Interviewer: The target is a DUF3313 domain-containing protein from Rhodobacterales.

Its sequence is: MLRYFFMLACLCIFTACERASELTKSPDPLGDFSLGYSVVVAPHPVAGPMSRPASDDEWIAAVKKALDQRFERYEGDKLYHIAVSVDGFMLAKPGIPVLLSPKSALILNATIWDDAAGVKLNDKPHQIAVIESLTTKTLIGSGLTMSRRAQLENLSRNAALSVERWMTSMMVEKRWFGGVSKSAER

The starting minibinder is: LHLSSREIIMIIRSNSKEDKRRVIKWLIRFFKSEKAHAEHLKEEFKAELERAKRNGSSEETIELIEALIGRSEIIIRPYKEFIKRFKRELKEL

The two are predicted to dock like this:
Amino acid sequence: MLRYFFMLACLCIFTACERASELTKSPDPLGDFSLGYSVVVAPHPVAGPMSRPASDDEWIAAVKKALDQRFERYEGDKLYHIAVSVDGFMLAKPGIPVLLSPKSALILNATIWDDAAGVKLNDKPHQIAVIESLTTKTLIGSGLTMSRRAQLENLSRNAALSVERWMTSMMVEKRWFGGVSKSAER
Amino acid sequence: LHLSSREIIMIIRSNSKEDKRRVIKWLIRFFKSEKAHAEHLKEEFKAELERAKRNGSSEETIELIEALIGRSEIIIRPYKEFIKRFKRELKEL
Repeated sequence: MLRYFFMLACLCIFTACERASELTKSPDPLGDFSLGYSVVVAPHPVAGPMSRPASDDEWIAAVKKALDQRFERYEGDKLYHIAVSVDGFMLAKPGIPVLLSPKSALILNATIWDDAAGVKLNDKPHQIAVIESLTTKTLIGSGLTMSRRAQLENLSRNAALSVERWMTSMMVEKRWFGGVSKSAER
Repeated sequence: LHLSSREIIMIIRSNSKEDKRRVIKWLIRFFKSEKAHAEHLKEEFKAELERAKRNGSSEETIELIEALIGRSEIIIRPYKEFIKRFKRELKEL
């Protein structure tokens, strides 16, 4: 009995320490990228049918916070700007029958700017769609659905992750930020 | 239309005069780019509306395209005003 308890306690402690240290690590270099400015605009985003409300300011604050938290970690030699427009959203209401399989979504358009050159890296804004099913195990608060603010914040964090993945693919495919070879110089 | 003018103003106010000039020039180019994209989308949606009417598309489809045109029109004016405002601020530096 005491032996099983001791083993269980060791496992819990070990797991917690590993996860915490991984979350604090600096990211692998993204070529020569470092964040200059992040700008978020929310020009009359289209709310999905039966969506819970969210103001332009709420989206701007949440998306900018998520972008800054993710991209301020990079220490490359050149400044780039990240500009994002919030164009659409859907915040599923609590208590909606699961039969409809309601979804939460955030639609962004992103543009990356080279500060020194004063130009866009992508010719057209790049659309990012973050979609979350309420059937996932991401429930927070009341037990059946995420709160409105939690949905907004979670979509914003996942949007920043999606922007990062897109930028990484463009580094590989189009040599943004000096390409993979610039990352390897670190 | 409610843009995040507070954050943009804070960025401008916290920078040196030389940095303010660079940021304002960049914001002008950014808003011109966003305005041009909205103008382009508006024209694409107008063409799509005419095709939808000719092809006998549903009322729901026509109403959706009309709403997208309306949104494009609504956002062009504030972008024009921000560009004008930032050009004026650049001159006053």

Every structure and binding effect here is computed, not measured.

The first candidate is E7V. Is it a stronger binder, a weaker one, or unchanged?

Designer: Unchanged, by prediction. Valine in the binder's first helix rests against target K64, as glutamate does, so the charge seems dispensable. The starting design remains the parent.

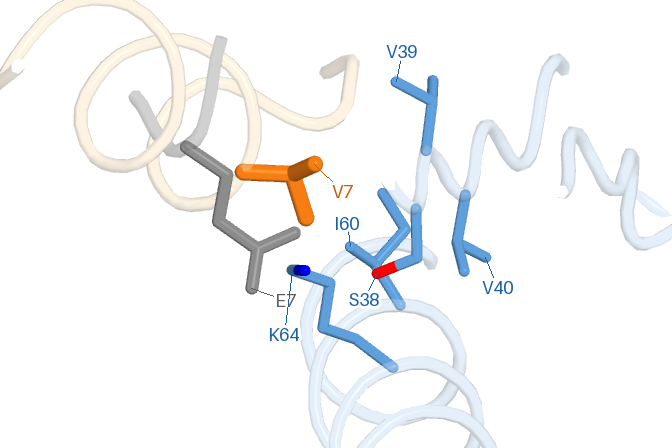
E7V near target I60 and K64, with the old side chain gray, the new one orange and target residues blue. These views use one predicted model apiece and draw its polar contacts as dashes; the text goes by what most predictions agree on, which may be fewer bonds.

Interviewer: Is R29Y a better binder than the parent?

Designer: No, they're predicted to be on par, so the parent stays. The arginine, in helix 2, lies against target W113 and hydrogen-bonds to the target's G118 backbone. Tyrosine finds no lasting contact and the binder sits differently, so the contacts don't explain the tie.

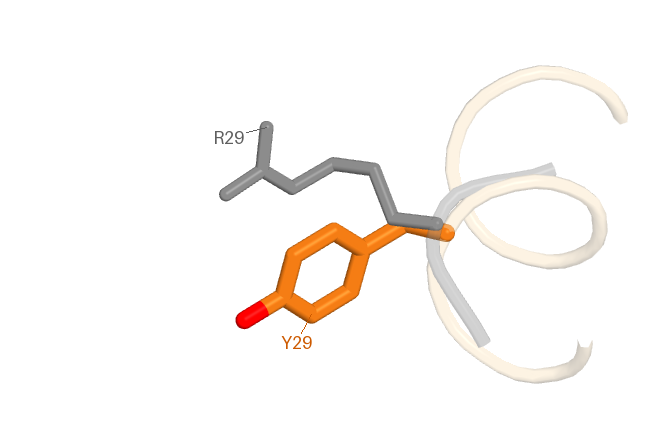
R29Y, with the old binder laid onto the new pose and no target residue close enough to draw.

Interviewer: Does W26M retain less affinity?

Designer: Yes, less in the prediction. The helix 2 tryptophan sits against target Y37, V39, H81 and W113, while the methionine version has no reliable placement. This largely aromatic patch probably prefers a flat ring to a flexible chain.

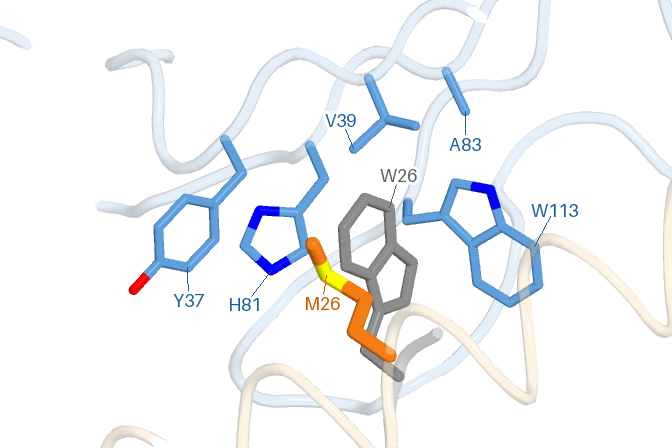
W26M laid onto the parent's pose, near target Y37, V39, H81 and W113.

Interviewer: Does L1Q with S33D cost any binding?

Designer: Yes, predicted binding falls, and the pose becomes uncertain. The parent's N-terminal leucine only grazes target A42, while its helix 2 serine touches target W113 and hydrogen-bonds to target K120. Aspartate might seem to suit that lysine, but its effect can't be separated from the glutamine's.

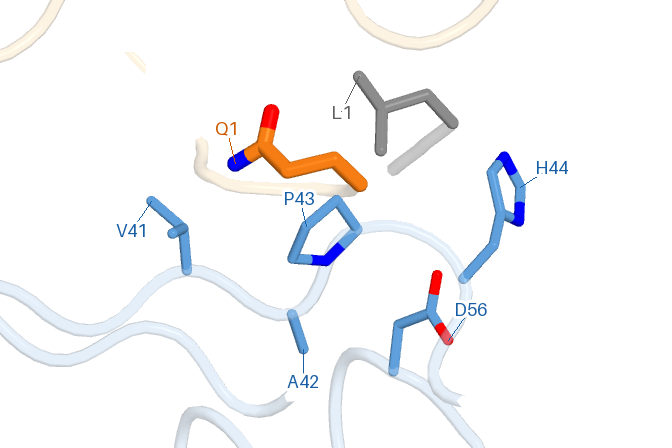
L1Q near target A42, P43 and H44.

Interviewer: What is the predicted effect of W26V with I75F?

Designer: Decline. No convincing pose emerges. Valine is probably too short to cover the tryptophan's patch, though replacing the helix 3 isoleucine that meets target P43 and H44 may also matter.

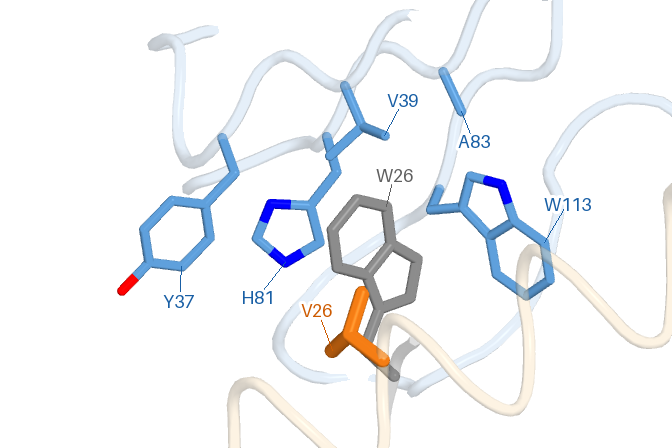
W26V laid onto the parent's pose, near target Y37, H81 and W113.

Interviewer: Is L1Q with H2E likely to make the binder stickier?

Designer: No, it's predicted to be far less sticky, with no settled placement. In the parent's opening loop, H2 lies against target D56, so a glutamate there could be repelled. The shared L1Q may also contribute to both this loss and the earlier one.

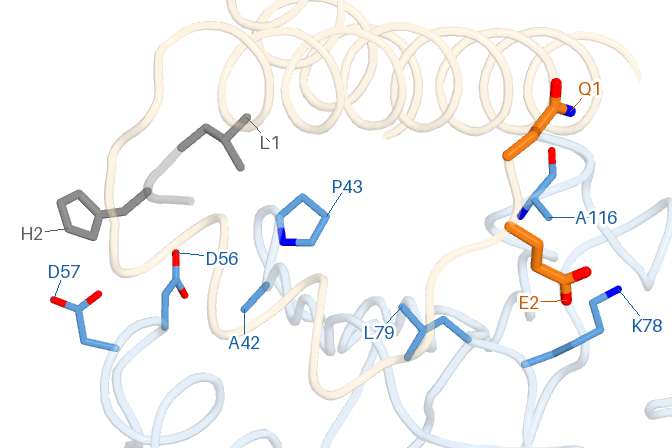
H2E and L1Q laid onto the parent's pose, near target A42, P43, D56 and D57.

Interviewer: How would you sort L27V with E34D: stronger, weaker or unchanged?

Designer: Weaker, as modelled, and without a dependable pose. Both sit in helix 2, where the leucine brushes target V39 and the glutamate skims target S85, T111 and P125. Both side chains get shorter, but such faint contacts don't explain the loss.

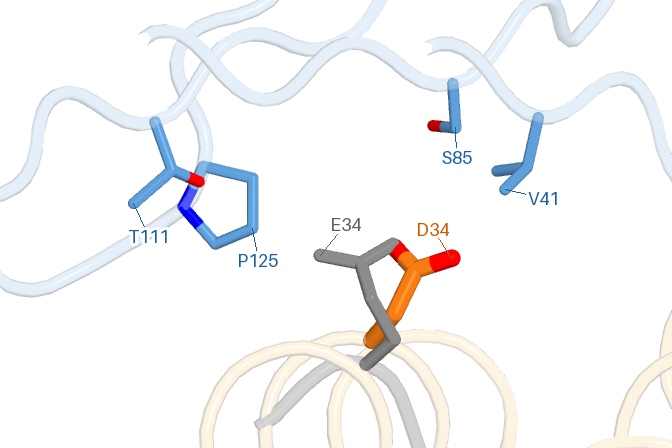
E34D near target S85, T111 and P125.

Interviewer: Does W26F make a better binder than the parent?

Designer: Yes, it's predicted to be better and becomes the parent. Phenylalanine keeps the contacts with target Y37, V39, H81 and W113. Elsewhere, binder F31 loses target V41 and binder I75 loses target H44. The smaller ring may fit more comfortably, though the contacts alone don't explain the gain.

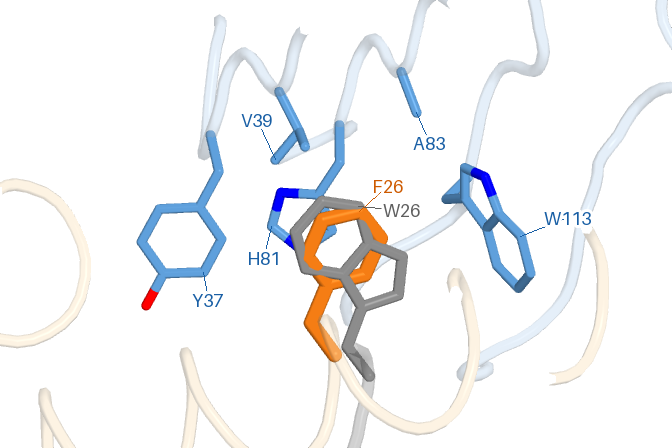
W26F among target Y37, V39, H81, A83 and W113.

Interviewer: Does S4R with R71Q retain less affinity than this parent?

Designer: Yes, far less is predicted, and the placement is unreliable. The loop serine touches target I60. The helix 3 arginine hydrogen-bonds to the target backbone at P43 and H44, leans on target V46 and forms a salt bridge with target D87. Shorter, neutral glutamine can't form that bridge, a plausible cause, although S4R may contribute.

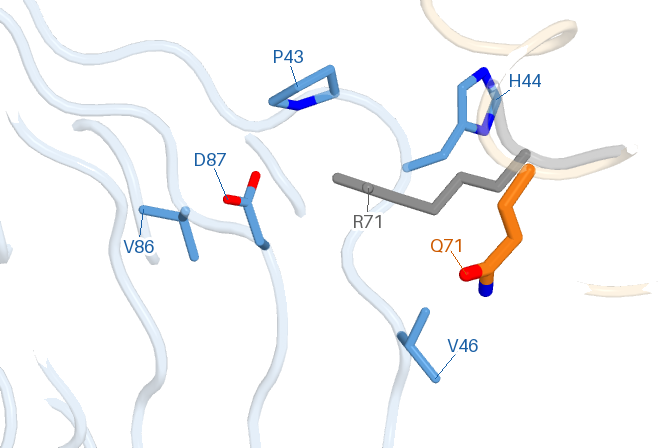
R71Q laid onto the parent's pose, near target P43, H44, V46 and D87.

Interviewer: Is there a binding cost to R22Q with F26N?

Designer: Yes, a large predicted one, with no clear pose. Helix 2 gives up both the arginine that pairs with target D115 and the ring on the aromatic patch. Small, polar asparagine seems ill suited there, but either loss could matter.

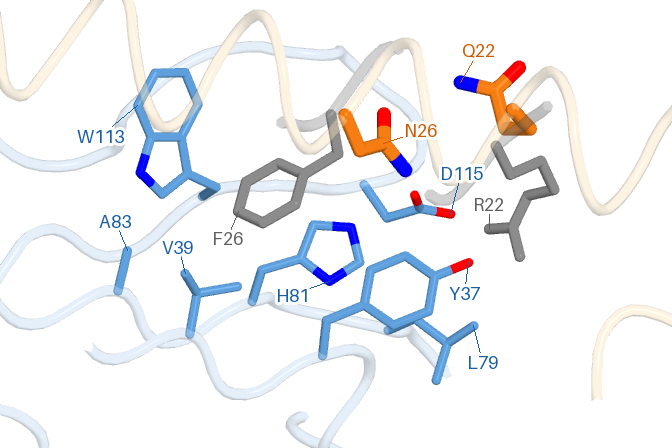
F26N and R22Q laid onto the parent's pose, near target Y37, W113 and D115.

Interviewer: What is the predicted consequence of L1M?

Designer: None. Methionine adds contact with target P43 and keeps the backbone hydrogen bond to target H44, which probably depends little on the side chain. The parent stays.

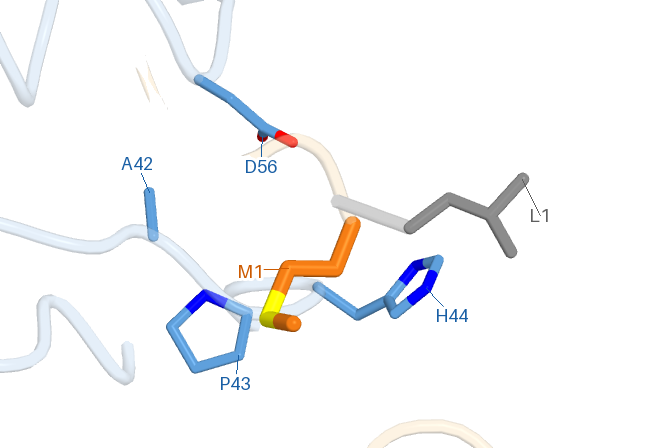
L1M near target P43 and H44.

Interviewer: Should I9Q with H37Y make the binder stickier?

Designer: Yes, it's expected to, and both substitutions carry forward. In helix 2, the binder's new Y37 keeps histidine's contact with target P125 and also reaches target N109. Meanwhile, binder L1 loses its hydrogen bond to target H44, and binder L3 loses target V41. Position 9, in helix 1, has no stable contact before or after, so the larger ring is a plausible but unproven cause.

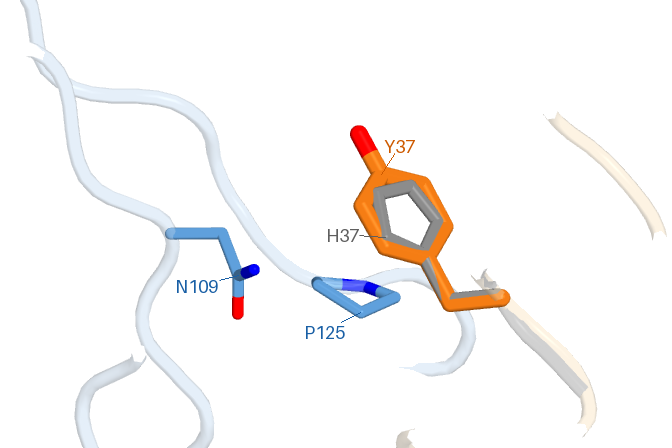
H37Y near target N109 and P125, with the old binder laid onto the new pose.

Interviewer: Is F30M with L64I stronger, weaker or the same?

Designer: Weaker, by prediction. In helix 2, methionine keeps phenylalanine's contacts with target V39, A83 and W113 but misses V41. In helix 3, isoleucine drops leucine's contact with target F5. Binder R22 and F31 regain target D115 and V41, while binder F26 loses target V39 and binder R71 loses its hydrogen bond to target H44. No single cause stands out.

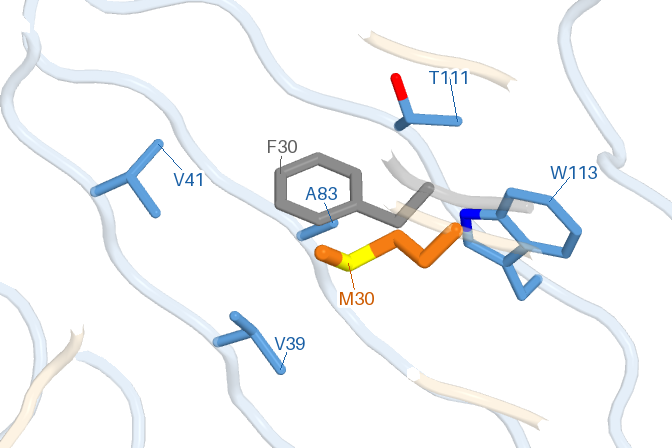
F30M near target V39, V41, A83 and W113.

Interviewer: Is the I65F candidate a better binder?

Designer: No, it's modelled as poorer. The helix 3 isoleucine touches target Y4, whereas phenylalanine holds no steady contact. The pose shifts, perhaps to accommodate the bulk, and a regained salt bridge from binder R22 to target D115 doesn't compensate.

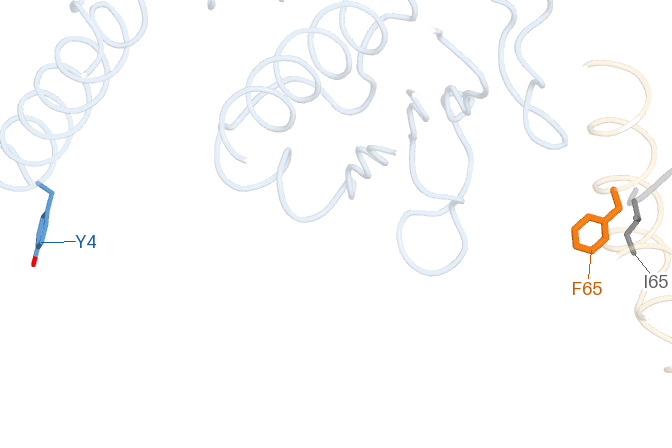
I65F near target Y4.

Interviewer: Does V23G with F30W retain less affinity?

Designer: No, it's predicted to hold more and becomes the parent. Tryptophan keeps target V39, V41, A83 and W113 and adds V84, while glycine, also in helix 2, mostly gives up valine's contact with target Y37. Binder R22 regains target D115, but binder F26 loses target V39 and binder S33 loses target W113. The broader ring may cover these hydrophobic strands better, though neither substitution is tested alone.

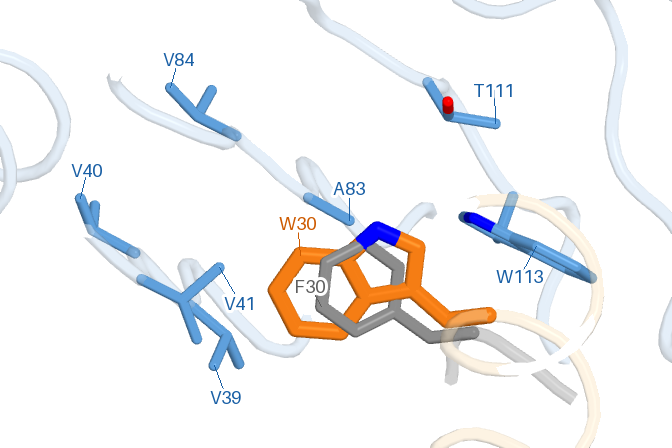
F30W near target V39, V41, A83, V84 and W113.

Interviewer: Does S33P cost anything?

Designer: Yes, predicted binding drops sharply, leaving no trustworthy pose. Proline lacks the hydroxyl of the serine that hydrogen-bonds to target K120, and it probably distorts helix 2 as well.

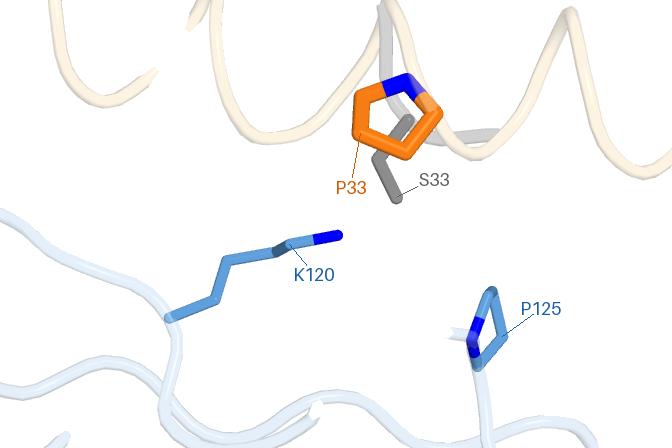
S33P near target K120 and P125.

Interviewer: And a verdict on F26H?

Designer: Decline, and a steep one in the prediction. Phenylalanine nestles against target Y37, H81, A83 and W113, while the histidine version can't be placed with confidence. Histidine is aromatic but more polar, suggesting the ring must also be hydrophobic.

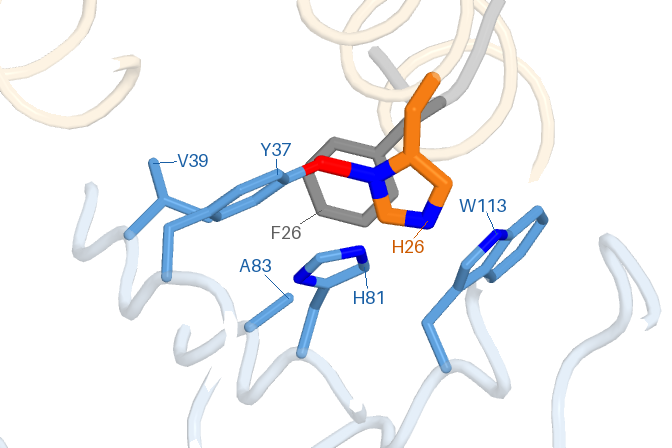
F26H near target Y37, H81, A83 and W113.

Interviewer: Is R13K likely to be stickier?

Designer: No, binding is expected to be unchanged, and the parent stays. Neither side chain engages the target steadily from this helix 1 position, and the charge is preserved.

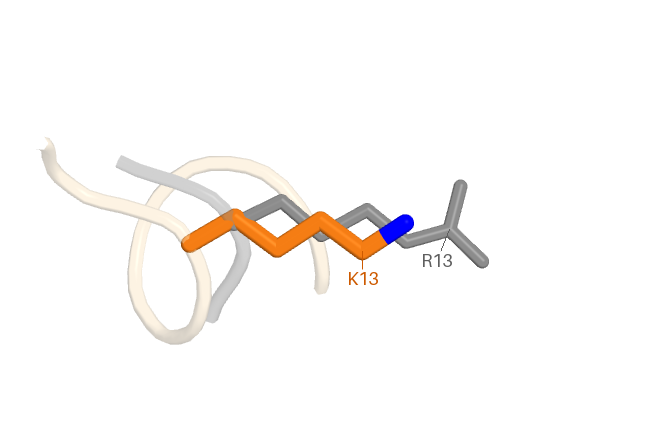
R13K, with no target residue close enough to draw.

Interviewer: Which design is best overall?

Designer: The one carrying I9Q, V23G, W26F, F30W and H37Y. It's predicted to bind far better than the start, with a confidently modelled interface.

Its sequence is: LHLSSREIQMIIRSNSKEDKRRGIKFLIRWFKSEKAYAEHLKEEFKAELERAKRNGSSEETIELIEALIGRSEIIIRPYKEFIKRFKRELKEL

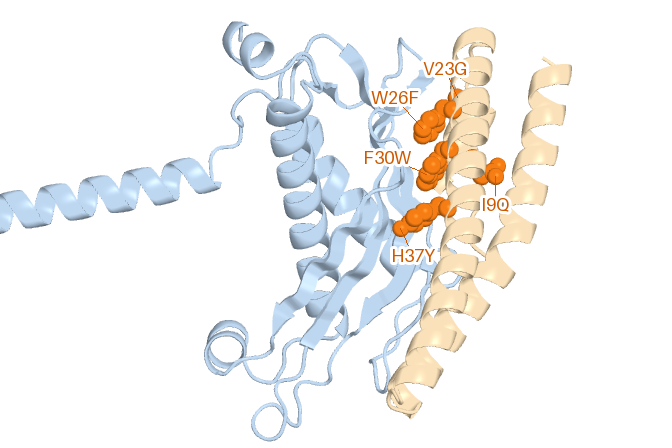
The final complex, with the target pale blue, the binder pale orange and side chains that differ from the start as orange spheres.

Interviewer: What does this target want from a binder?

Designer: The predictions favor hydrophobic rings on helix 2, facing the target's strands around V39, A83 and W113. Binder position 26 is clearest: phenylalanine beats tryptophan, while methionine and especially histidine do poorly. Tryptophan at 30 and tyrosine at 37 also appear favored, though each arrives with another substitution.

Polar contacts surround those rings. Binder R71 and R22 pair with target D87 and D115, and binder S33 and E34 hydrogen-bond to target K120 and N109. Binder positions 1, 7, 13 and 29 each tolerate at least one substitution.

The predictions argue against proline at binder position 33 and phenylalanine at 65. More tentatively, since the evidence comes from paired substitutions, they favor keeping the arginines at 22 and 71 and avoiding an acidic side chain beside target D56.